# Designing a minibinder for the HP1BP3 H15 domain

How can a small helical protein cover a surface where hydrocarbon side chains, aromatic rings and charges of both signs lie close together? Burying nonpolar groups is generally favorable, but taking water away from polar ones has a cost. That is the problem posed by this site on the H15 domain of rat heterochromatin protein 1-binding protein 3 (HP1BP3).

Target sequence: PQVKLEDVLPLAFTRLCEPKEASYSLIRKYVSQYYPKLRVDIRPQLLKNALQRAVERGQLEQITGKGASGTFQLKK

Starting binder, 92 residues: MSRRERLVDALLAFADHHAPQLVGRLGLKEAQRIQREMIPIIQKAARTGDFEEAFRRLERAEGMGEENLRVLREGARDPDWFIEWVKRNILS

Modelled complex:
């Protein structure tokens, strides 16, 4: 069964680093390793867009940086 | 990496694959709760070596669909098969 990046992303933060913030690089590495079929390794804009949408939806907050760069954490 | 470590990694990948499938049906909060419940089961098996217990408890996890239940049941009977199934179906 297929999984969607938008569903994977907040769960990745729960799995890896709750309650701490995580960098874009850490999340990219995790998603590339455990969800290779999502191909964020060769289509990085997909992950960047998903992070921005997750912030817009209130699932994540961006702690440092701009756009998709920097660090993020789960929003309570 | 040892056979035991490969089995732990396969179980973690299986759990990480299961939880995102629940978000659309159950919502993010419930998918997160279920994920948090499954991880300690696997970590205990890594410490104790009791993988039969781990498979039994994972079969009872919420939202487990028929396909995933079948895989867990077969994995309990044949852990080498389970390692390979996860490698082929989730990680490749």
């Amino acid at each position: 069964p297929q999984v969607k990046l938008e569903d994977v992303l907040p769960l990745a933060f729960t799995r890896l680093c709750e309650p701490k913030e995580a960098s874009y690089s850490l999340i990219r590495k995790y998603v590339s390793q455990y969800y290779p079929k999502l191909r964020v390794d060769i289509r990085p804009q997909l992950l960047k867009n998903a992070l921005q949408r997750a912030v817009e939806r209130g699932q994540l907050e961006q702690i440092t940086g701009k756009g998709a760069s920097g660090t993020f954490q789960l929003k309570k | 990496m040892s056979r035991r470590e490969r089995l732990v990694d396969a179980l973690l990948a299986f759990a990480d694959h299961h939880a995102p499938q629940l978000v659309g049906r159950l919502g993010l909060k419930e998918a997160q709760r279920i994920q948090r419940e499954m991880i300690p089961i696997i970590q205990k098996a890594a410490r104790t070596g009791d993988f039969e217990e781990a498979f039994r408890r994972l079969e009872r996890a919420e939202g487990m669909g028929e396909e995933n239940l079948r895989v867990l049941r077969e994995g309990a009977r044949d852990p080498d098969w389970f390692i390979e199934w996860v490698k082929r179906n989730i990680l490749s």

Every structure and outcome here comes from computation, and none from an experiment. Each trial makes substitutions in the parent, the best design so far. Residues belong to the binder unless marked as the target's.

## Trial 1

Is the Asp9→Arg, His17→Arg variant predicted to bind less well than the starting design?

Result: No, it is predicted to bind better, and becomes the parent. In helix 1, Asp9 has no steady contact, whereas Arg9 grazes target Gln33 and Tyr34. Position 17 trades packing against target Val3 for a hydrogen bond to the backbone of target Pro1. Arginine's reach may help at either site.

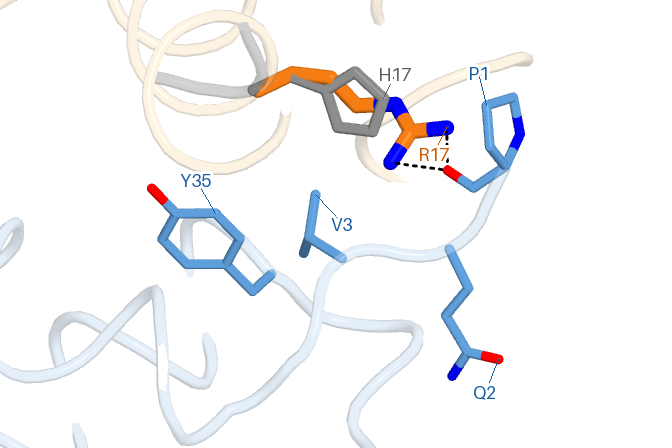
His17→Arg near target Pro1 and Val3, with the old side chain gray, the new one orange and target residues blue. Only one of the repeated predictions is pictured each time, with dashes for its possible hydrogen bonds; the text counts only contacts that most of the models share.

## Trial 2

Is Pro20→Leu with Ile39→Asp and Leu91→Val a predicted upgrade?

Result: No, a downgrade. Leu20 adds target Asp7 to proline's contacts, and Val91 in helix 5 shifts from target Tyr34 to Pro36. In helix 2, Asp39 replaces packing against target Arg15 with a salt bridge, while Asp16 loses its own bridge to that arginine. The two carboxylates may be competing for one partner.

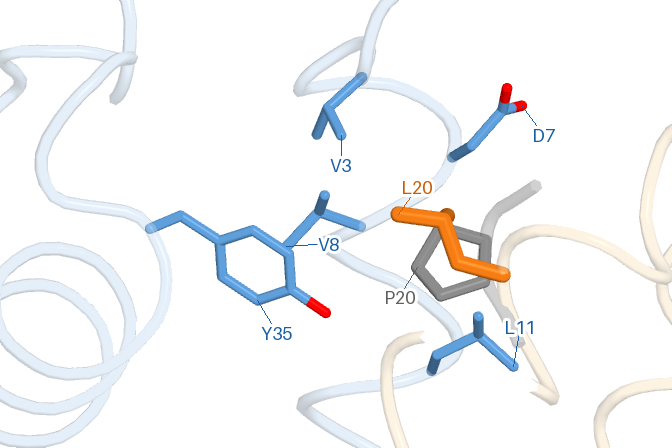
Pro20→Leu among target Val3, Asp7, Val8, Leu11 and Tyr35.

## Trial 3

Is predicted binding preserved with Pro20→Leu, Ala61→Val and Leu91→Phe?

Result: Preserved and improved, so all three carry forward. Leu20 keeps target Val3, Val8 and Leu11, and exchanges target Tyr35 for Asp7. Phe91 spans target Tyr34 and Pro36, where leucine reaches only the tyrosine. Loop position 61 stays off the interface. Since Leu20 also appears in trial 2, the accompanying substitutions separate the two outcomes.

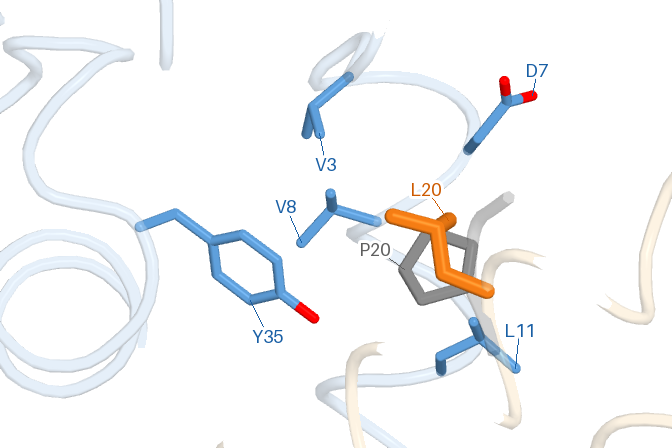
Pro20→Leu beside target Val3, Asp7, Val8 and Leu11.

## Trial 4

Is the Asp16→Phe, Leu20→Tyr variant expected to bind less well than the parent?

Result: Yes, far less well. The complex cannot be modelled reliably, so the new contacts are unknown. Phenylalanine cannot reproduce Asp16's salt bridge to target Arg15 or its hydrogen bond to target Tyr30, and tyrosine may be too bulky for Leu20's place.

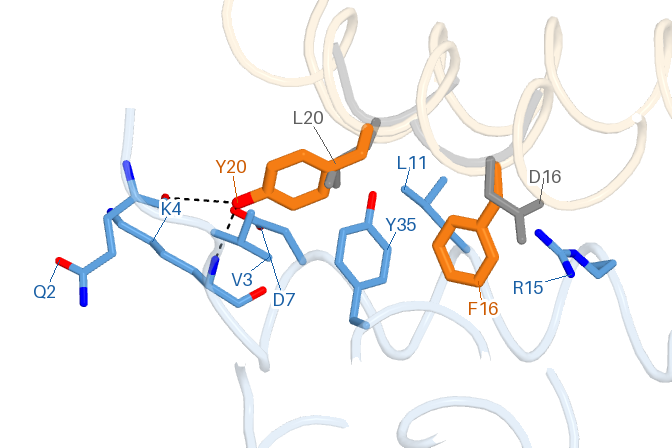
Leu20→Tyr and Asp16→Phe with target Val3, Asp7, Leu11, Arg15 and Tyr35.

## Trial 5

Is Arg9→Tyr with Gln35→Trp and Arg36→Ser a predicted upgrade?

Result: No, a large downgrade, with the binder's placement left uncertain. In the parent, Arg9 and Gln35 hydrogen-bond to the target backbone at Gln33 and Leu11 respectively, and Arg36 pairs with target Glu18. Disrupting any of these polar links could contribute.

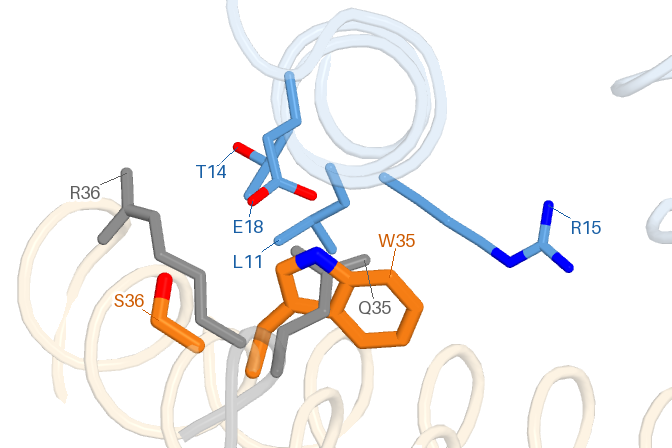
Gln35→Trp and Arg36→Ser with target Leu11, Thr14, Arg15 and Glu18.

## Trial 6

Is predicted binding preserved with Asp16→Ile, Gln35→Trp and Ile39→Tyr?

Result: No, it is greatly reduced, and no dependable arrangement emerges. Ile16 removes the charge partner of target Arg15. Large rings replace Gln35 and Ile39, which lie against the target helix carrying Leu11, Thr14 and Arg15, so crowding is also plausible.

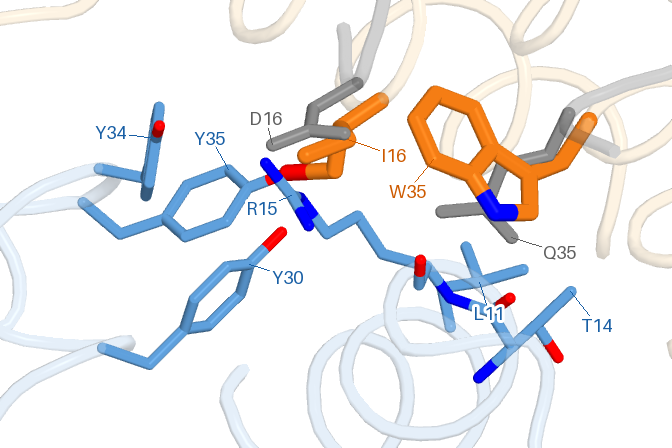
Gln35→Trp and Asp16→Ile with target Leu11, Thr14, Arg15 and Tyr30.

## Trial 7

Is the Leu12→Trp, Glu37→Lys, Asp80→Glu variant predicted to bind less well than the parent?

Result: No, it is predicted to bind better, and becomes the parent. Trp12 in helix 1 meets target Arg15 and Tyr34 as leucine does, but its broad ring may suit a cation and an aromatic neighbor. Positions 37 and 80 make no steady contact before or after, although Lys37 changes the overall charge. No single substitution can take the credit.

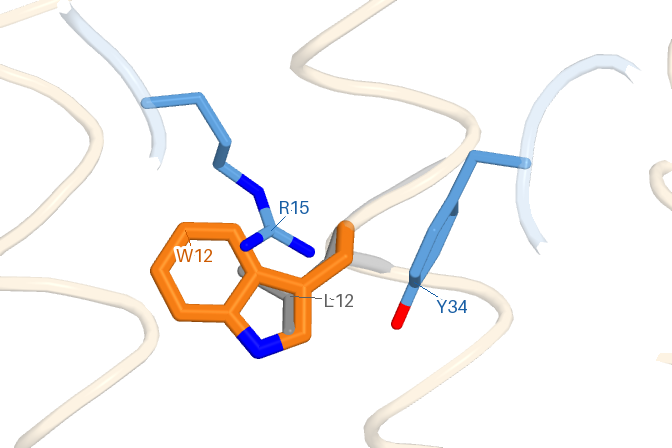
Leu12→Trp beside target Arg15 and Tyr34.

## Trial 8

Is Arg9→Trp with Leu28→Trp a predicted upgrade?

Result: No, probably a downgrade. Trp9 keeps arginine's contact with target Tyr34 but lacks its charge. Trp28 in helix 2 adds target Asp7 to Pro10 and Leu11. Meanwhile Ala19 leaves target Leu11 and Ile39 leaves target Arg15, suggesting that the extra bulk disturbs packing elsewhere.

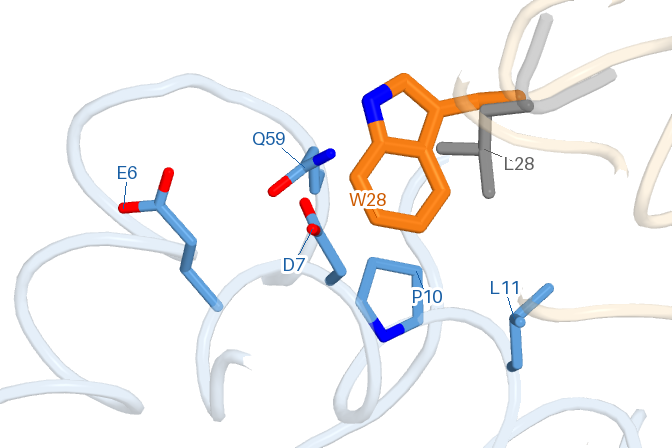
Leu28→Trp near target Asp7, Pro10, Leu11 and Gln59.

## Trial 9

Is predicted binding preserved with Ala13→Val, Ala31→Pro and Gln35→Glu?

Result: No, it falls sharply, and the modelled complex is too uncertain to read. Valine may crowd target Tyr34, where Ala13 rests. Proline may distort helix 2 where Ala31 brushes target Leu11. Glutamate, unlike glutamine, cannot normally donate a hydrogen bond to that leucine's backbone.

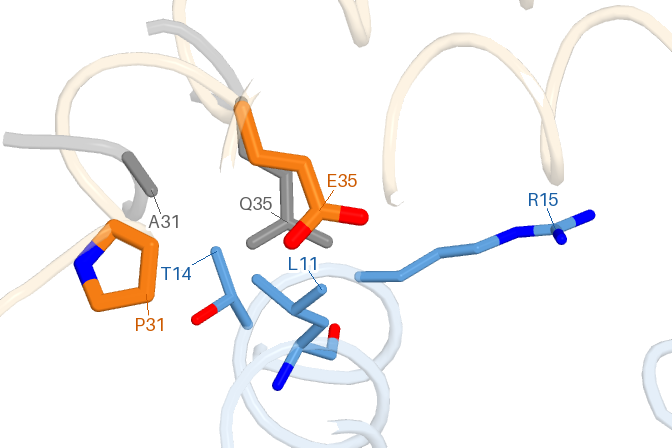
Gln35→Glu and Ala31→Pro with target Leu11, Thr14 and Arg15.

## Trial 10

Is the Trp12→Leu, Ile90→Leu, Phe91→Leu variant expected to bind less well than the parent?

Result: No, about as well, and the parent stays. Position 12 loses target Tyr34, position 91 loses target Pro36, and position 90 moves its light touch from target Lys37 to Tyr34. Arg17 gains contacts with target Tyr34 and Tyr35, which may compensate. The rings at 12 and 91 appear dispensable in this combination.

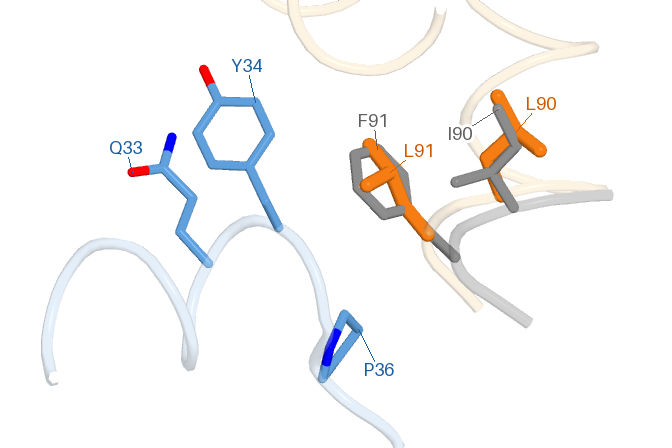
Phe91→Leu and Ile90→Leu near target Gln33, Tyr34 and Pro36.

## Trial 11

Is Arg9→Asp with Trp12→Leu and His18→Phe a predicted upgrade?

Result: No, a large downgrade. Asp9 hydrogen-bonds to target Tyr34 instead of lying against it, and Leu12 also gives up that ring. Position 18 remains out of contact. Because Leu12 is tolerated in trial 10, suspicion falls mainly on Asp9, though Phe18 could act indirectly.

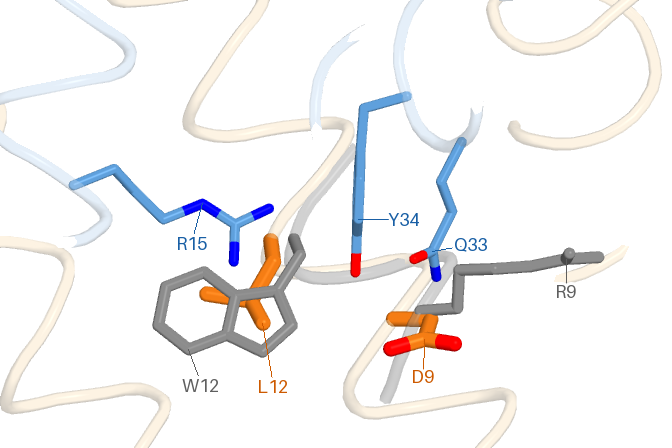
Trp12→Leu and Arg9→Asp with target Arg15, Gln33 and Tyr34.

## Trial 12

Is predicted binding preserved with Arg9→Glu, Ala31→Gly and Gln32→Met?

Result: No, it is greatly reduced. Glu9 keeps target Tyr34 and adds a hydrogen bond to target Gln33. Met32, however, only skims the surface where Gln32 hydrogen-bonds to target Thr14 and the backbone of target Pro10. Gly31 loses a faint contact and Arg36 loses its salt bridge, so helix 2 may be less well anchored.

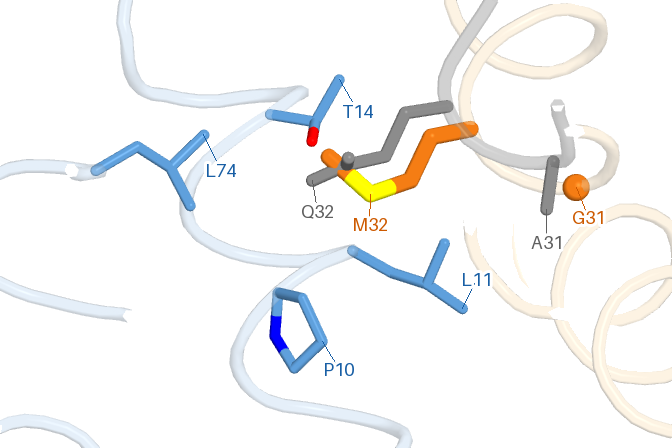
Gln32→Met and Ala31→Gly with target Pro10, Leu11, Thr14 and Leu74.

## Trial 13

Is the Trp12→Ala, Arg36→Thr variant predicted to bind less well than the parent?

Result: Yes, far less well. Ala12 retains target Tyr34 but not Arg15. Thr36 scarcely reaches target Thr14 and cannot form the salt bridge to target Glu18. Arg9 and Ala13 also come away from target Tyr34. Both new side chains may simply be too short.

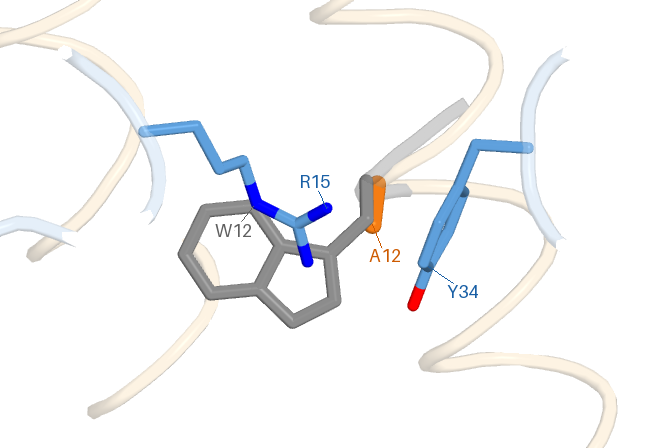
Trp12→Ala beside target Arg15 and Tyr34.

## Trial 14

Is Arg9→Leu with Val23→Ile and Ser92→Tyr a predicted upgrade?

Result: No, a large downgrade. Leu9 adds target Gln33, Ile23 adds target Asp7, and terminal Tyr92 keeps the backbone hydrogen bond to target Lys37. These local contacts do not explain the drop. A possible cause lies elsewhere, as Asp16 loses its salt bridge to target Arg15.

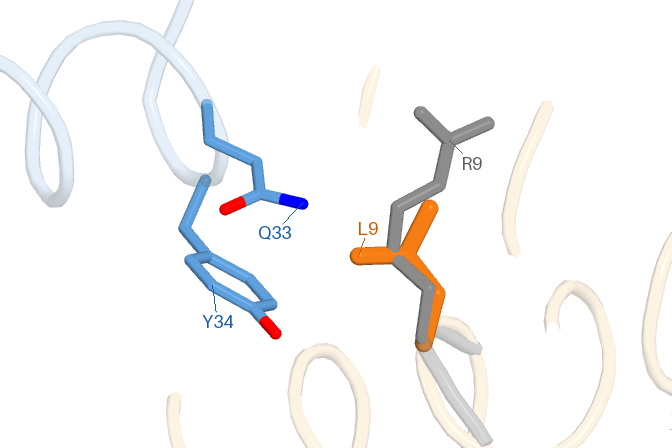
Arg9→Leu beside target Gln33 and Tyr34.

## Trial 15

Is predicted binding preserved with Arg9→Asp, Trp12→Leu and Phe91→Leu?

Result: No, it drops steeply. Leu12 and Leu91 shed target Tyr34 and Pro36 respectively, just as in the neutral trial 10. That points to Asp9, although the two variants also differ at position 90. Asp9 both touches and hydrogen-bonds to target Tyr34, so an added hydrogen bond is no guarantee of improvement.

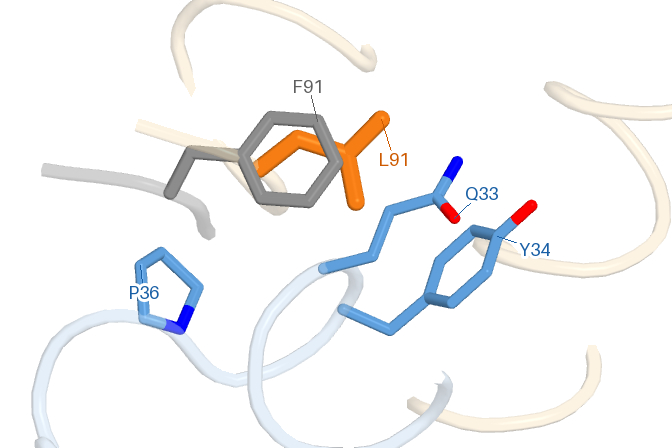
Phe91→Leu near target Gln33, Tyr34 and Pro36.

## Trial 16

Is the Asp16→Tyr, Phe91→Leu variant expected to bind less well than the parent?

Result: Yes, far less well. Leu91 here keeps both of phenylalanine's partners. Tyr16 hydrogen-bonds to target Arg15 and Tyr30 but offers no salt bridge. It also leans on target Tyr34, which Arg9 and Ala13 no longer contact. Lost charge and added bulk at position 16 are the likely causes.

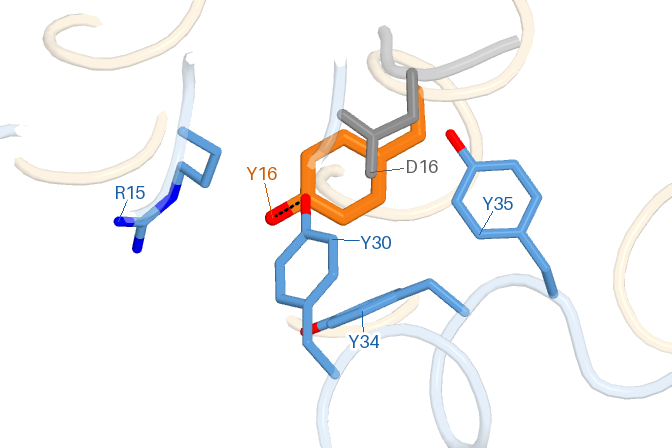
Asp16→Tyr among target Arg15, Tyr30, Tyr34 and Tyr35.

## Trial 17

Is Arg9→Asp with Trp12→Leu and Leu28→Ile a predicted upgrade?

Result: No, a large downgrade. Ile28 preserves leucine's contacts with target Pro10 and Leu11. Positions 9 and 12 both stop packing against target Tyr34, leaving Asp9 with a hydrogen bond to it. The helix 1 changes seem the likelier source of the loss.

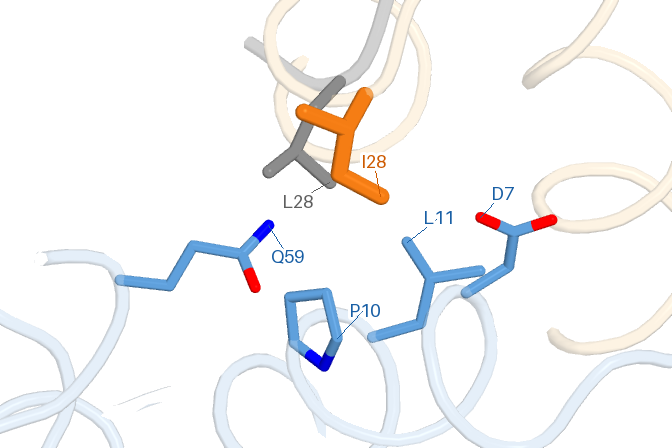
Leu28→Ile near target Asp7, Pro10, Leu11 and Gln59.

## Trial 18

Is predicted binding preserved with Arg9→Asp, Trp12→Leu and Leu28→Val?

Result: No, it is greatly reduced. Asp9 and Leu12 behave as in trial 17. The shorter Val28 reaches target Pro10 but not Leu11, and Arg36 loses its bridge to target Glu18. Any cost of valine cannot be separated from that of its companions.

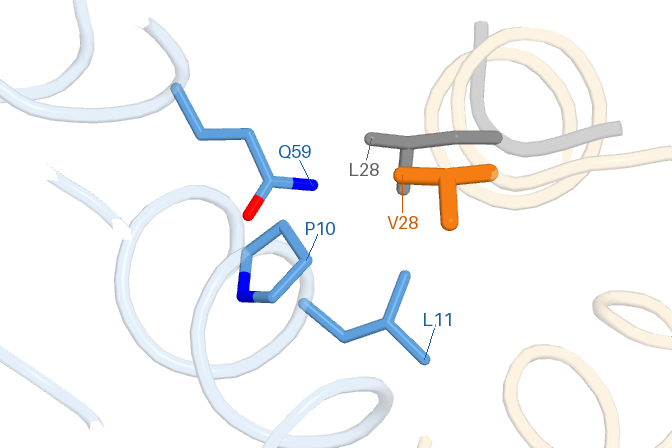
Leu28→Val near target Pro10, Leu11 and Gln59.

## Trial 19

Is the Arg9→Asp, Gln43→Ala, Ser92→Asn variant predicted to bind less well than the parent?

Result: Yes, far less well. Ala43 in helix 2 gives up only a glancing contact with target Cys17, and Asn92 keeps the backbone bond to target Lys37. Asp9 swaps packing against target Tyr34 for a hydrogen bond, while Asp16 loses its salt bridge. Asp9 therefore looks unfavorable even with Trp12 present.

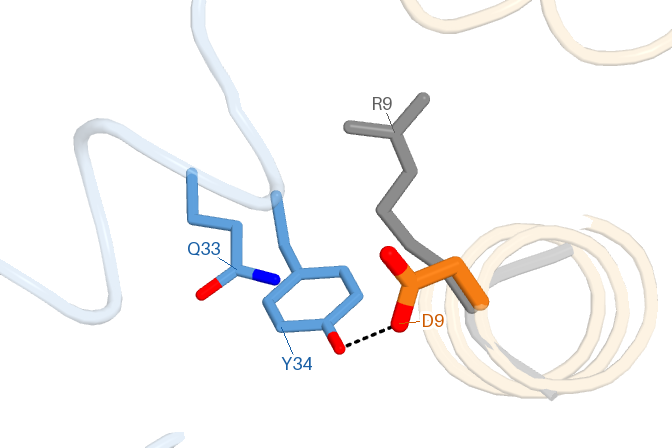
Arg9→Asp beside target Gln33 and Tyr34.

## The final design

The best design is the trial 7 variant, predicted to bind far better than the start, with a confidently modelled interface. It carries Asp9→Arg, Leu12→Trp, His17→Arg, Pro20→Leu, Glu37→Lys, Ala61→Val, Asp80→Glu and Leu91→Phe.

Final sequence: MSRRERLVRALWAFADRHALQLVGRLGLKEAQRIQRKMIPIIQKAARTGDFEEAFRRLERVEGMGEENLRVLREGARDPEWFIEWVKRNIFS

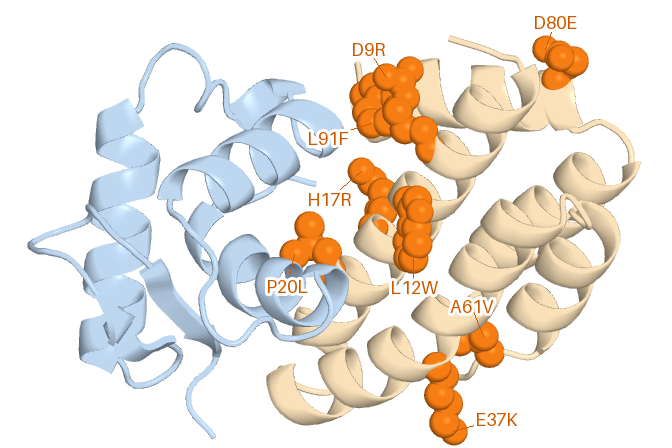
The whole final complex, with the target pale blue, the binder pale orange and side chains that differ from the start as orange spheres.

## What this target wants from a binder

Because substitutions come in groups, preferences at single positions are inferences. On helix 1, the predictions favor a small acid, Asp16, paired with target Arg15 and Tyr30. They also favor covering target Tyr34 with Arg9, a small Ala13 and sizeable hydrophobic residues at 12 and, from helix 5, at 91. Tryptophan and phenylalanine serve there, though leucines can do about as well.

Around target Leu11, the favored designs use aliphatic side chains: Ala19, Leu20, Val23 and Leu28. Further along helix 2, they keep the amides of Gln32 and Gln35 for hydrogen bonds to the target backbone, the positive Arg36 for target Glu18, and the nonpolar Ile39 against target Arg15.

The predictions argue most consistently against an acid at position 9 and against replacing Asp16. They also discourage shortening Arg36, replacing either glutamine, putting proline or glycine at 31, and fitting large rings into positions 20, 28, 35 or 39.